The target is the bacterial small ribosomal subunit protein bS18: MGRRKSCEFCAKGLDGVDYKDLKTLKKYITDRGKVLPRRITGNCAKHQRDITKAIKRARNMALLPFKID

The starting binder is a nanobody (VHH), numbered sequentially along its chain: QVQLVESGGGLVQAGGSLRLSCGASGTLSDLIDMGWYRQASGKQRELVASIYSYGATDYADSVKGRFTISRDNAKNTVYLQMNSLKPEDTAVYYCKASLYRDDDAYDYWGQGTQVTVSS

Here is the predicted structure of the unmutated complex.
Amino acid sequence: MGRRKSCEFCAKGLDGVDYKDLKTLKKYITDRGKVLPRRITGNCAKHQRDITKAIKRARNMALLPFKID
Amino acid sequence: QVQLVESGGGLVQAGGSLRLSCGASGTLSDLIDMGWYRQASGKQRELVASIYSYGATDYADSVKGRFTISRDNAKNTVYLQMNSLKPEDTAVYYCKASLYRDDDAYDYWGQGTQVTVSS
């Protein structure tokens, strides 16, 4: 039996995603800095947008790397 | 293709320690995470520990405080330090790597290494 992914933010009742919470954000990027799409993360549409926005903000603050192509 | 090779399994007395190693060969570009799963006889395979590409970790509740996952990026190797081992930790331990390729996640598994904890 495989494991299903679900939105961890909905499960925790969180309104949004803190761009300074790097431990959490780092789960949603690859080693080349690519942001993982919703179908891989299992997050709901709202929190997936929040994650993407938080990652982009953290990149601009030099807290996370930009993607490498 | 990615190939994963586990080592470090064996027989150990309860309270003892083991360190599992998983070496990866091949192309690991766009790594999502690497981790350890285990399957005891007659049971489903379960997550033990996972380490994400930038170092975040997740652990099963049953191993928190006893097991530590770590990664040596230079050698593409993931380790599982298992302390305070219990007979219920007896299982085949599998290494897994997940890569993001072609807009999808691809999982690669090792062949497994047996860990047996005797009382």

The site is rich in basic residues and combines loops with short stretches of helix. At its center is target D31, held by binder D30 and L31 in CDR1 and by S53 and Y54 in CDR2. CDR2 also reaches the target's helical K23, K26 and K27, while CDR3 lies against target L36, P37, R39 and I40.

All structures here are predicted, and each effect reflects a model's scoring of the interface, with nothing measured. Every mutant is built on the reference, the best design so far, and compared with it.

The first mutant, D30Q with S53Y and D58Y, is predicted to diminish binding greatly. In the reference, binder D30 and D58 form salt bridges with target K34 and K27, and S53 hydrogen-bonds to the backbone of target I29 and D31. The mutant cannot be placed with confidence, so its contacts are unknown, but it gives up both charges and may crowd position 53.

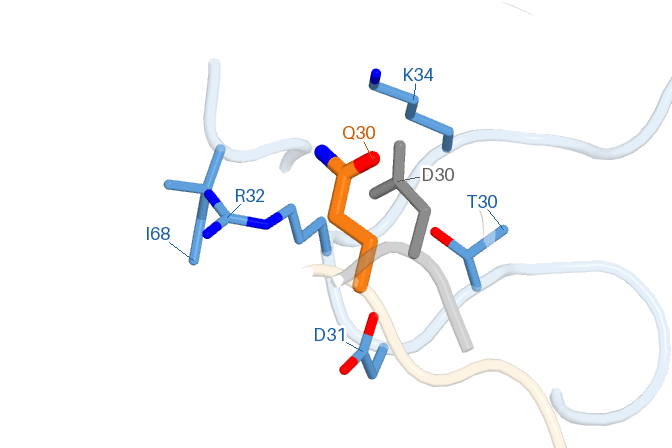
D30Q overlaid on the earlier pose near target D31, R32 and K34, with the old side chain gray, the new one orange and target residues blue. In every panel, a dashed line is a polar contact in that particular model; the text goes by what most predictions agree on, which may be fewer bonds.

With S53N, Y100K and D103N, predicted binding is much weaker, and no reliable pose emerges. Binder Y100 ordinarily covers target T30, L36, P37 and I40. Lysine plausibly suits this largely nonpolar patch poorly, and D103N removes an acid near target R39.

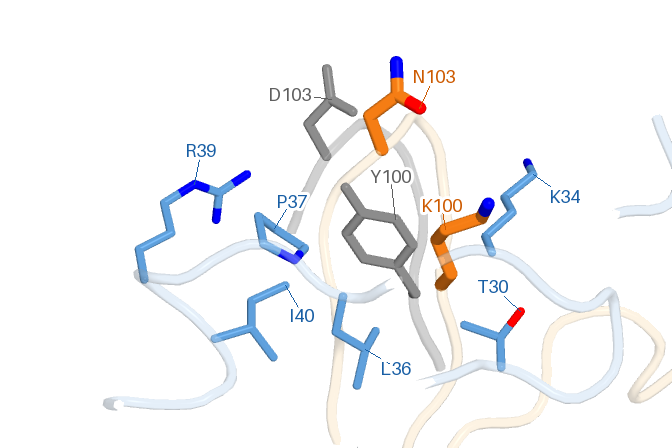
Y100K and D103N overlaid on the earlier pose near target L36, P37, R39 and I40.

Y54L with D104W leaves predicted binding about the same. Leucine keeps the tyrosine's packing against target K26, I29 and P65 while losing its contacts with D31, suggesting that those are dispensable. Binder position 104 only grazes the target with either side chain.

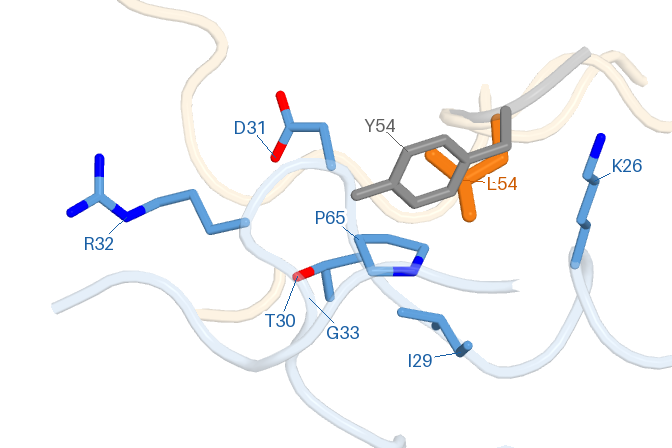
Y54L beside target K26, I29, D31 and P65.

Combining L31F, Y52N and S53N is expected to hurt badly. The reference has binder L31 and S53 against target D31, and Y52 against target K27. All three contacts are altered at once and the pose becomes uncertain, so no single substitution can be blamed.

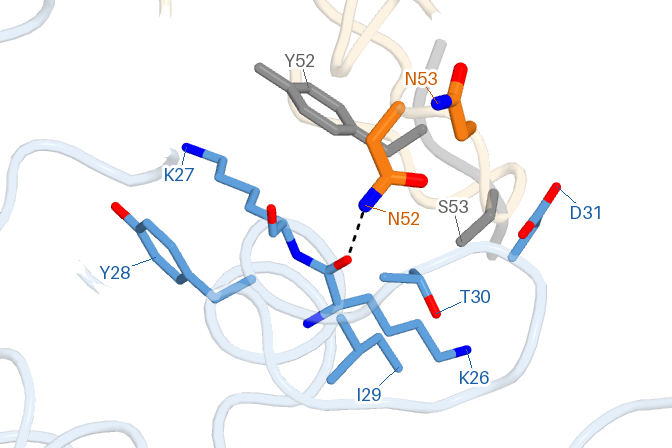
S53N and Y52N near target K27, I29 and D31.

The mutant carrying Y52D, S53G and A56R is far inferior by the score, with no dependable pose. Aspartate lacks the ring that rests on target K27. Arginine brings positive charge to where binder A56 touches target K23, which may cause repulsion.

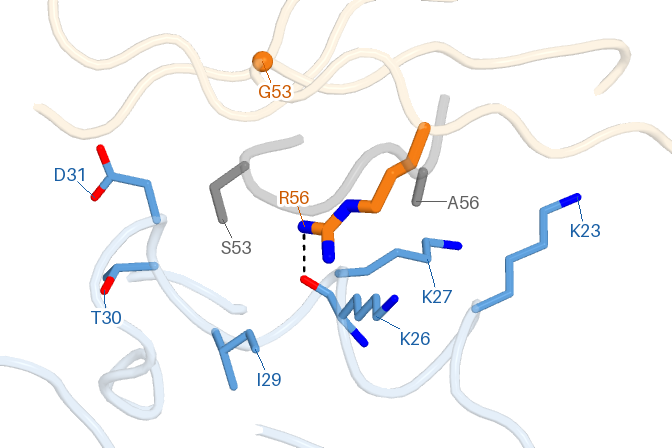
A56R and S53G near target K23, K26, K27 and D31.

L31N and Y54V together are predicted to impair binding severely. The binder's placement is unclear, but asparagine makes a nonpolar contact with target D31 polar, and valine may be too short to reach target K26, I29 and P65 as tyrosine and leucine do.

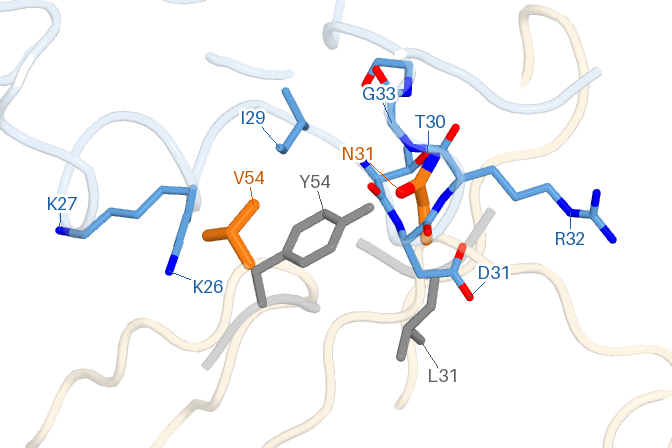
Y54V and L31N overlaid on the earlier pose near target K26, I29 and D31.

D30G with A105E is predicted to boost binding, and this mutant becomes the reference. Glycine gives up the salt bridge to target K34 and the packing on R32 and K34, but keeps the backbone hydrogen bond to target D31 without putting an acid beside it. Binder E105 still touches target I40 and adds salt bridges to R3 and K5. Relieved repulsion and new charge pairing could each contribute.

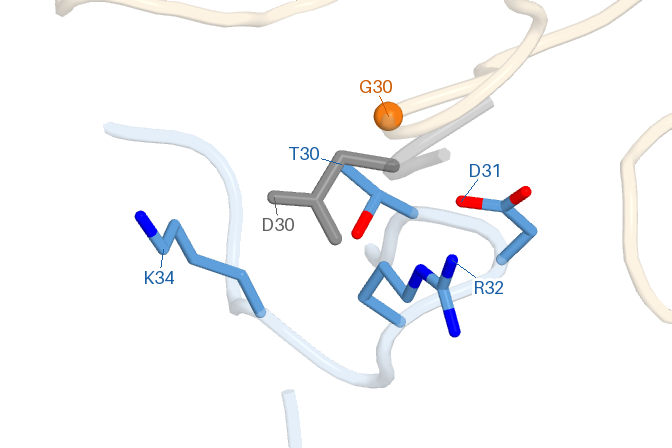
D30G beside target D31, R32 and K34.

Predicted binding is weaker for I32L with D33S. In the reference, binder I32 lies against target R3 and L36, and binder D33 is at the fringe of R3. Shape or lost charge could matter, but there is no trustworthy pose to decide between them.

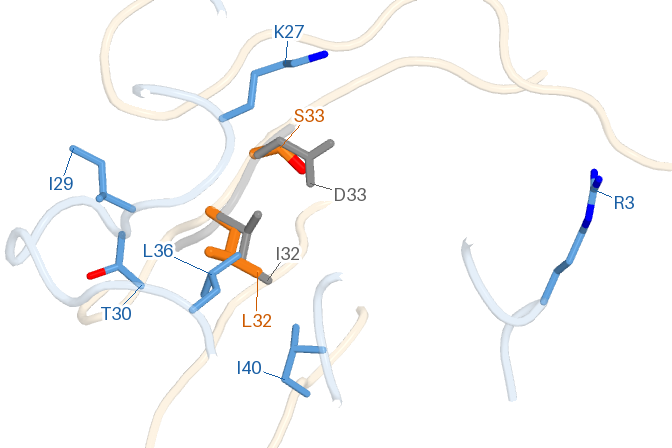
I32L and D33S near target R3 and L36.

L31A, I32V and S53L are expected to hurt greatly, and the pose is unresolved. The first two shorten side chains that meet target D31 and L36. The third puts a bulky group where serine fits close against target D31.

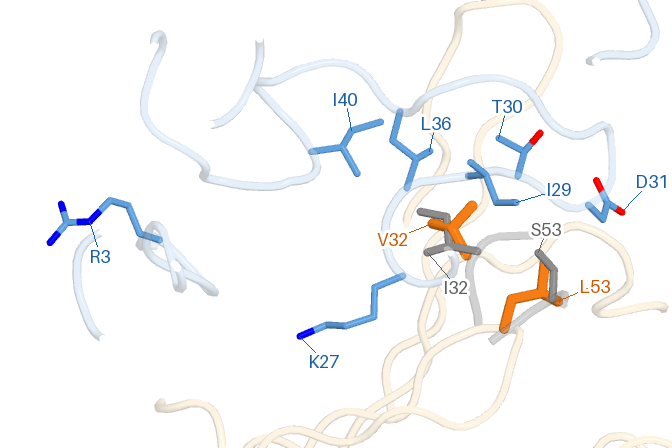
I32V and S53L near target D31 and L36.

A large drop in predicted binding follows L31K, Y54W and D103E. Lysine might seem a natural partner for target D31, but no convincing pose shows such a pair. Tryptophan may also be too large for the space by target K26 and I29, while the reference's hydrogen bond from position 103 to target R39 needs only the binder's backbone.

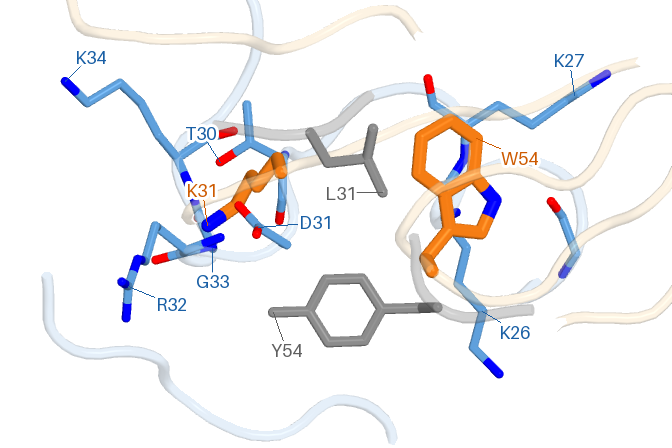
Y54W and L31K overlaid on the earlier pose near target K26 and D31.

The combination L31I, I32L and Y52G is predicted to diminish binding sharply, again without a settled pose. The isomer swaps change the shapes presented to target D31 and L36, and glycine removes the entire side chain that covers target K27.

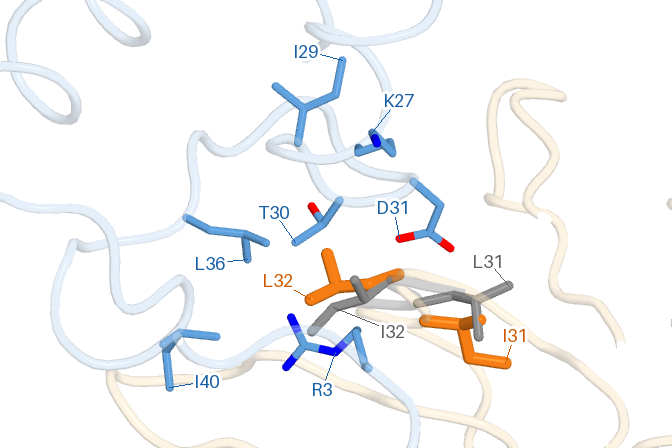
L31I and I32L overlaid on the earlier pose near target D31 and L36.

S29T with L31R is far inferior by the score. Threonine retains a hydroxyl where binder S29 hydrogen-bonds to target R32, so arginine is the likelier culprit, though the uncertain pose cannot confirm this. Once more, a base offered to target D31 shows no sign of benefit.

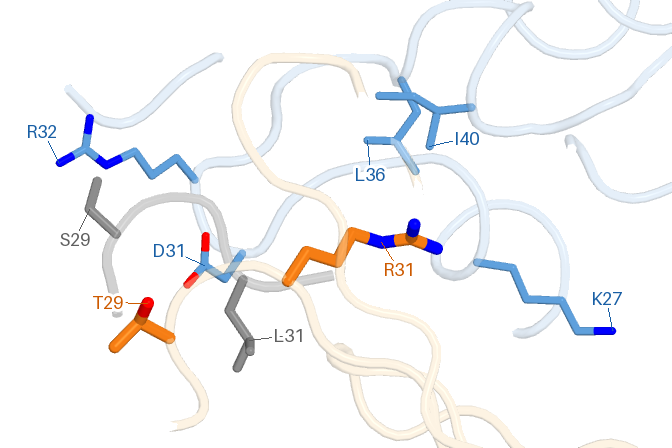
L31R and S29T near target D31 and R32.

For Y52A with Y54H, predicted binding is much weaker. No firm pose is available, but both substitutions reduce the nonpolar surface that the reference lays over target K26, K27 and I29. Lysine has a long hydrocarbon stem, and covering it can matter as much as pairing its charge.

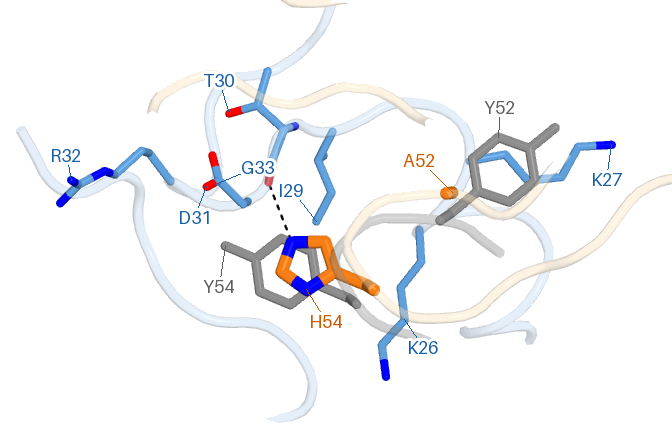
Y54H and Y52A near target K26, K27 and I29.

S29R, Y54L and A56V together are predicted to improve binding, and all three are carried forward. Valine extends alanine's contact with target K23 to K26 and K27, leucine stays on target K26 and I29, and arginine trades a hydrogen bond for packing against target R32. The gain comes despite losing the salt bridge from binder D58 to target K27. Since the earlier Y54L mutant was neutral, valine's wider coverage is a plausible cause, although it is not tested alone.

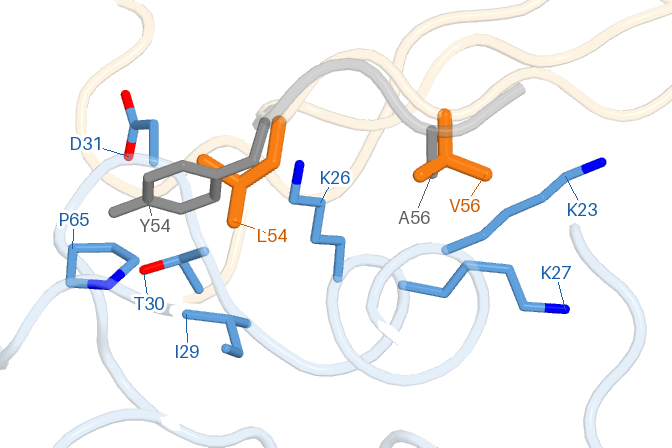
Y54L and A56V beside target K23, K26, K27 and I29.

D33G with S53A is superior by the score and becomes the new reference. Alanine loses serine's hydrogen bonds but nestles against target T30 and D31, and binder L54 regains contact with target P65. Binder positions 33 and 105 both lose salt bridges to target R3, so those appear dispensable. Every mutant with a larger residue or glycine at 53 has fared badly, which suggests, without isolating it, that a small side chain fits best.

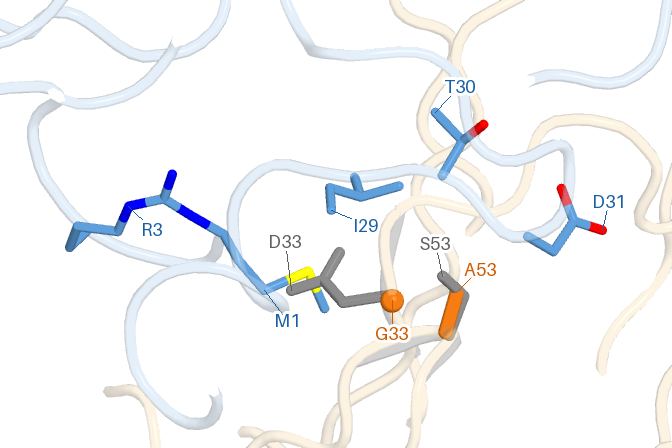
S53A and D33G near target M1, R3, T30 and D31.

L31I with S50G is predicted to impair binding. Isoleucine keeps leucine's backbone hydrogen bonds and packing with target D31, and binder position 50 only brushes target M1 before and after. The contacts do not explain the loss.

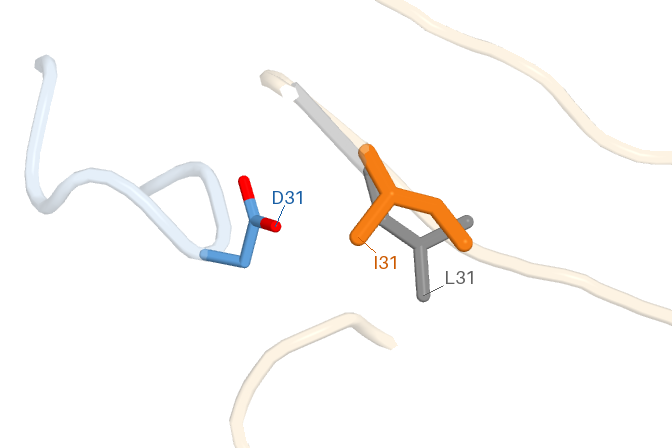
L31I beside target D31.

Predicted binding falls steeply with G30D, V56F and S98Q. Aspartate restores the salt bridge to target K34, but also the like charge beside target D31. Phenylalanine touches target K23 and K27 and loses valine's contact with K26, and glutamine's new packing on target M1 does not compensate. The result is consistent with an acid at binder position 30 costing more than it returns.

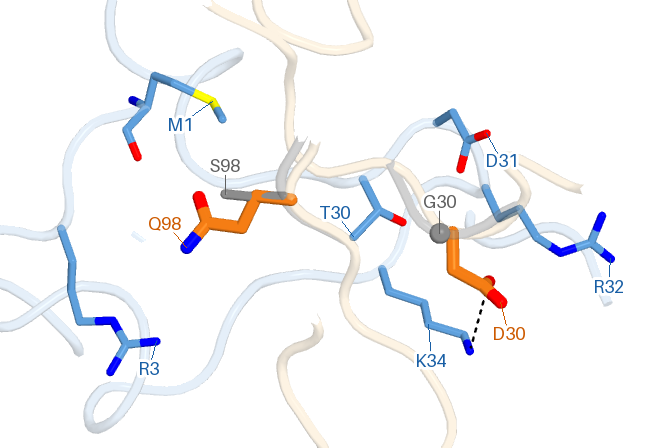
G30D and S98Q near target M1, D31 and K34.

G30F with Y100G is expected to hurt. Phenylalanine picks up target R32 as binder R29 lets go of it. Glycine gives up nearly all of tyrosine's contact with target T30, K34, L36, P37 and I40, probably the main loss, even though binder D104 gains a salt bridge to target R39.

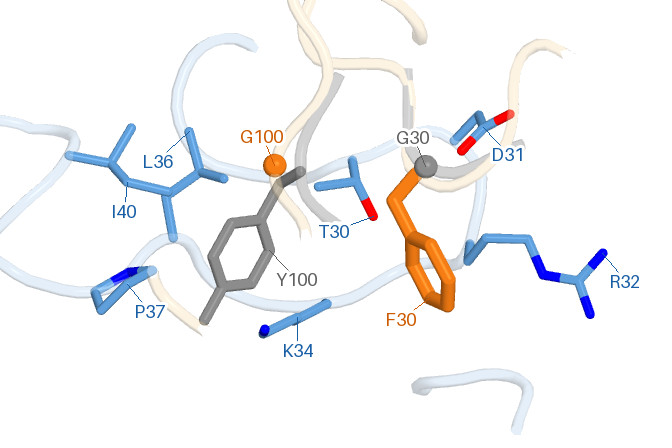
Y100G and G30F near target R32, L36, P37 and I40.

I32Q with Y52L is predicted to diminish binding greatly. Glutamine still meets target L36, and leucine still meets target M1 and K27, but binder L54 loses target P65 and binder V56 loses target K26. A polar group against L36 or the missing ring may loosen the neighboring fit, and a new salt bridge from binder E105 to target R39 does not rescue it.

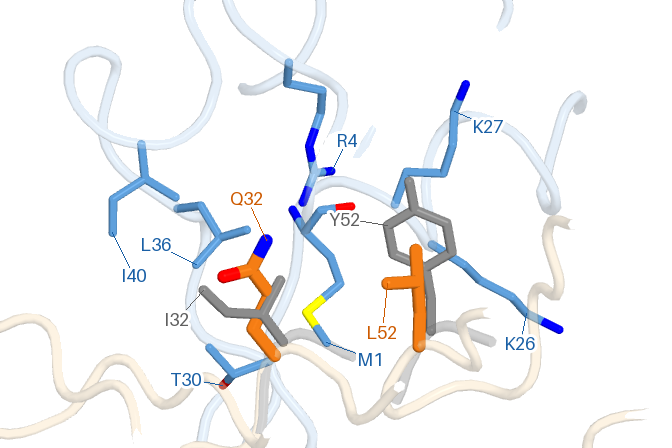
I32Q and Y52L near target M1, K27 and L36.

The best design overall carries S29R, D30G, D33G, S53A, Y54L, A56V and A105E. Its predicted binding is far stronger than the start's, and its interface is modelled with moderate confidence: QVQLVESGGGLVQAGGSLRLSCGASGTLRGLIGMGWYRQASGKQRELVASIYALGVTDYADSVKGRFTISRDNAKNTVYLQMNSLKPEDTAVYYCKASLYRDDDEYDYWGQGTQVTVSS

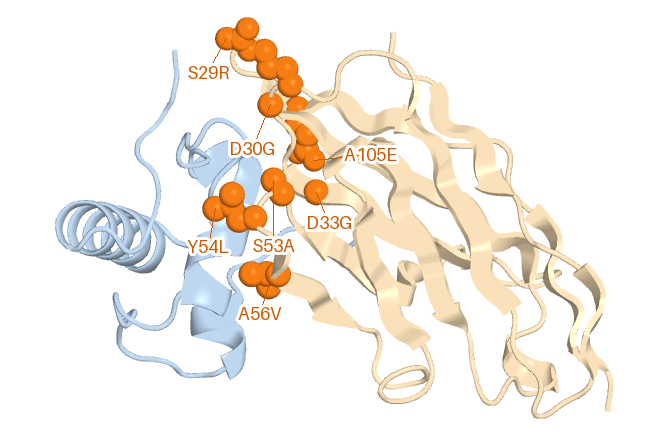
The final complex, with the target pale blue, the binder pale orange and side chains that differ from the start shown as orange spheres.

The predictions favor a binder that holds target D31 through the backbone of positions 30 and 31, with glycine at 30, leucine at 31 and a small side chain such as alanine at 53. They favor nonpolar cover for target K23, K26, K27 and I29 from binder Y52, L54 and V56, and for the patch around target L36, P37 and I40 from binder I32 and Y100. Acids suit CDR3, where binder D103 and E105 pair with target K34 and K5 in the final model.

The predictions argue against an acid at binder position 30, bulk at 53, replacing L31 or I32 even with an isomer, and removing the rings at 52 or 100. Because substitutions always came in groups, these preferences remain inferences, but together they suggest that close fit matters more on this basic target than adding salt bridges.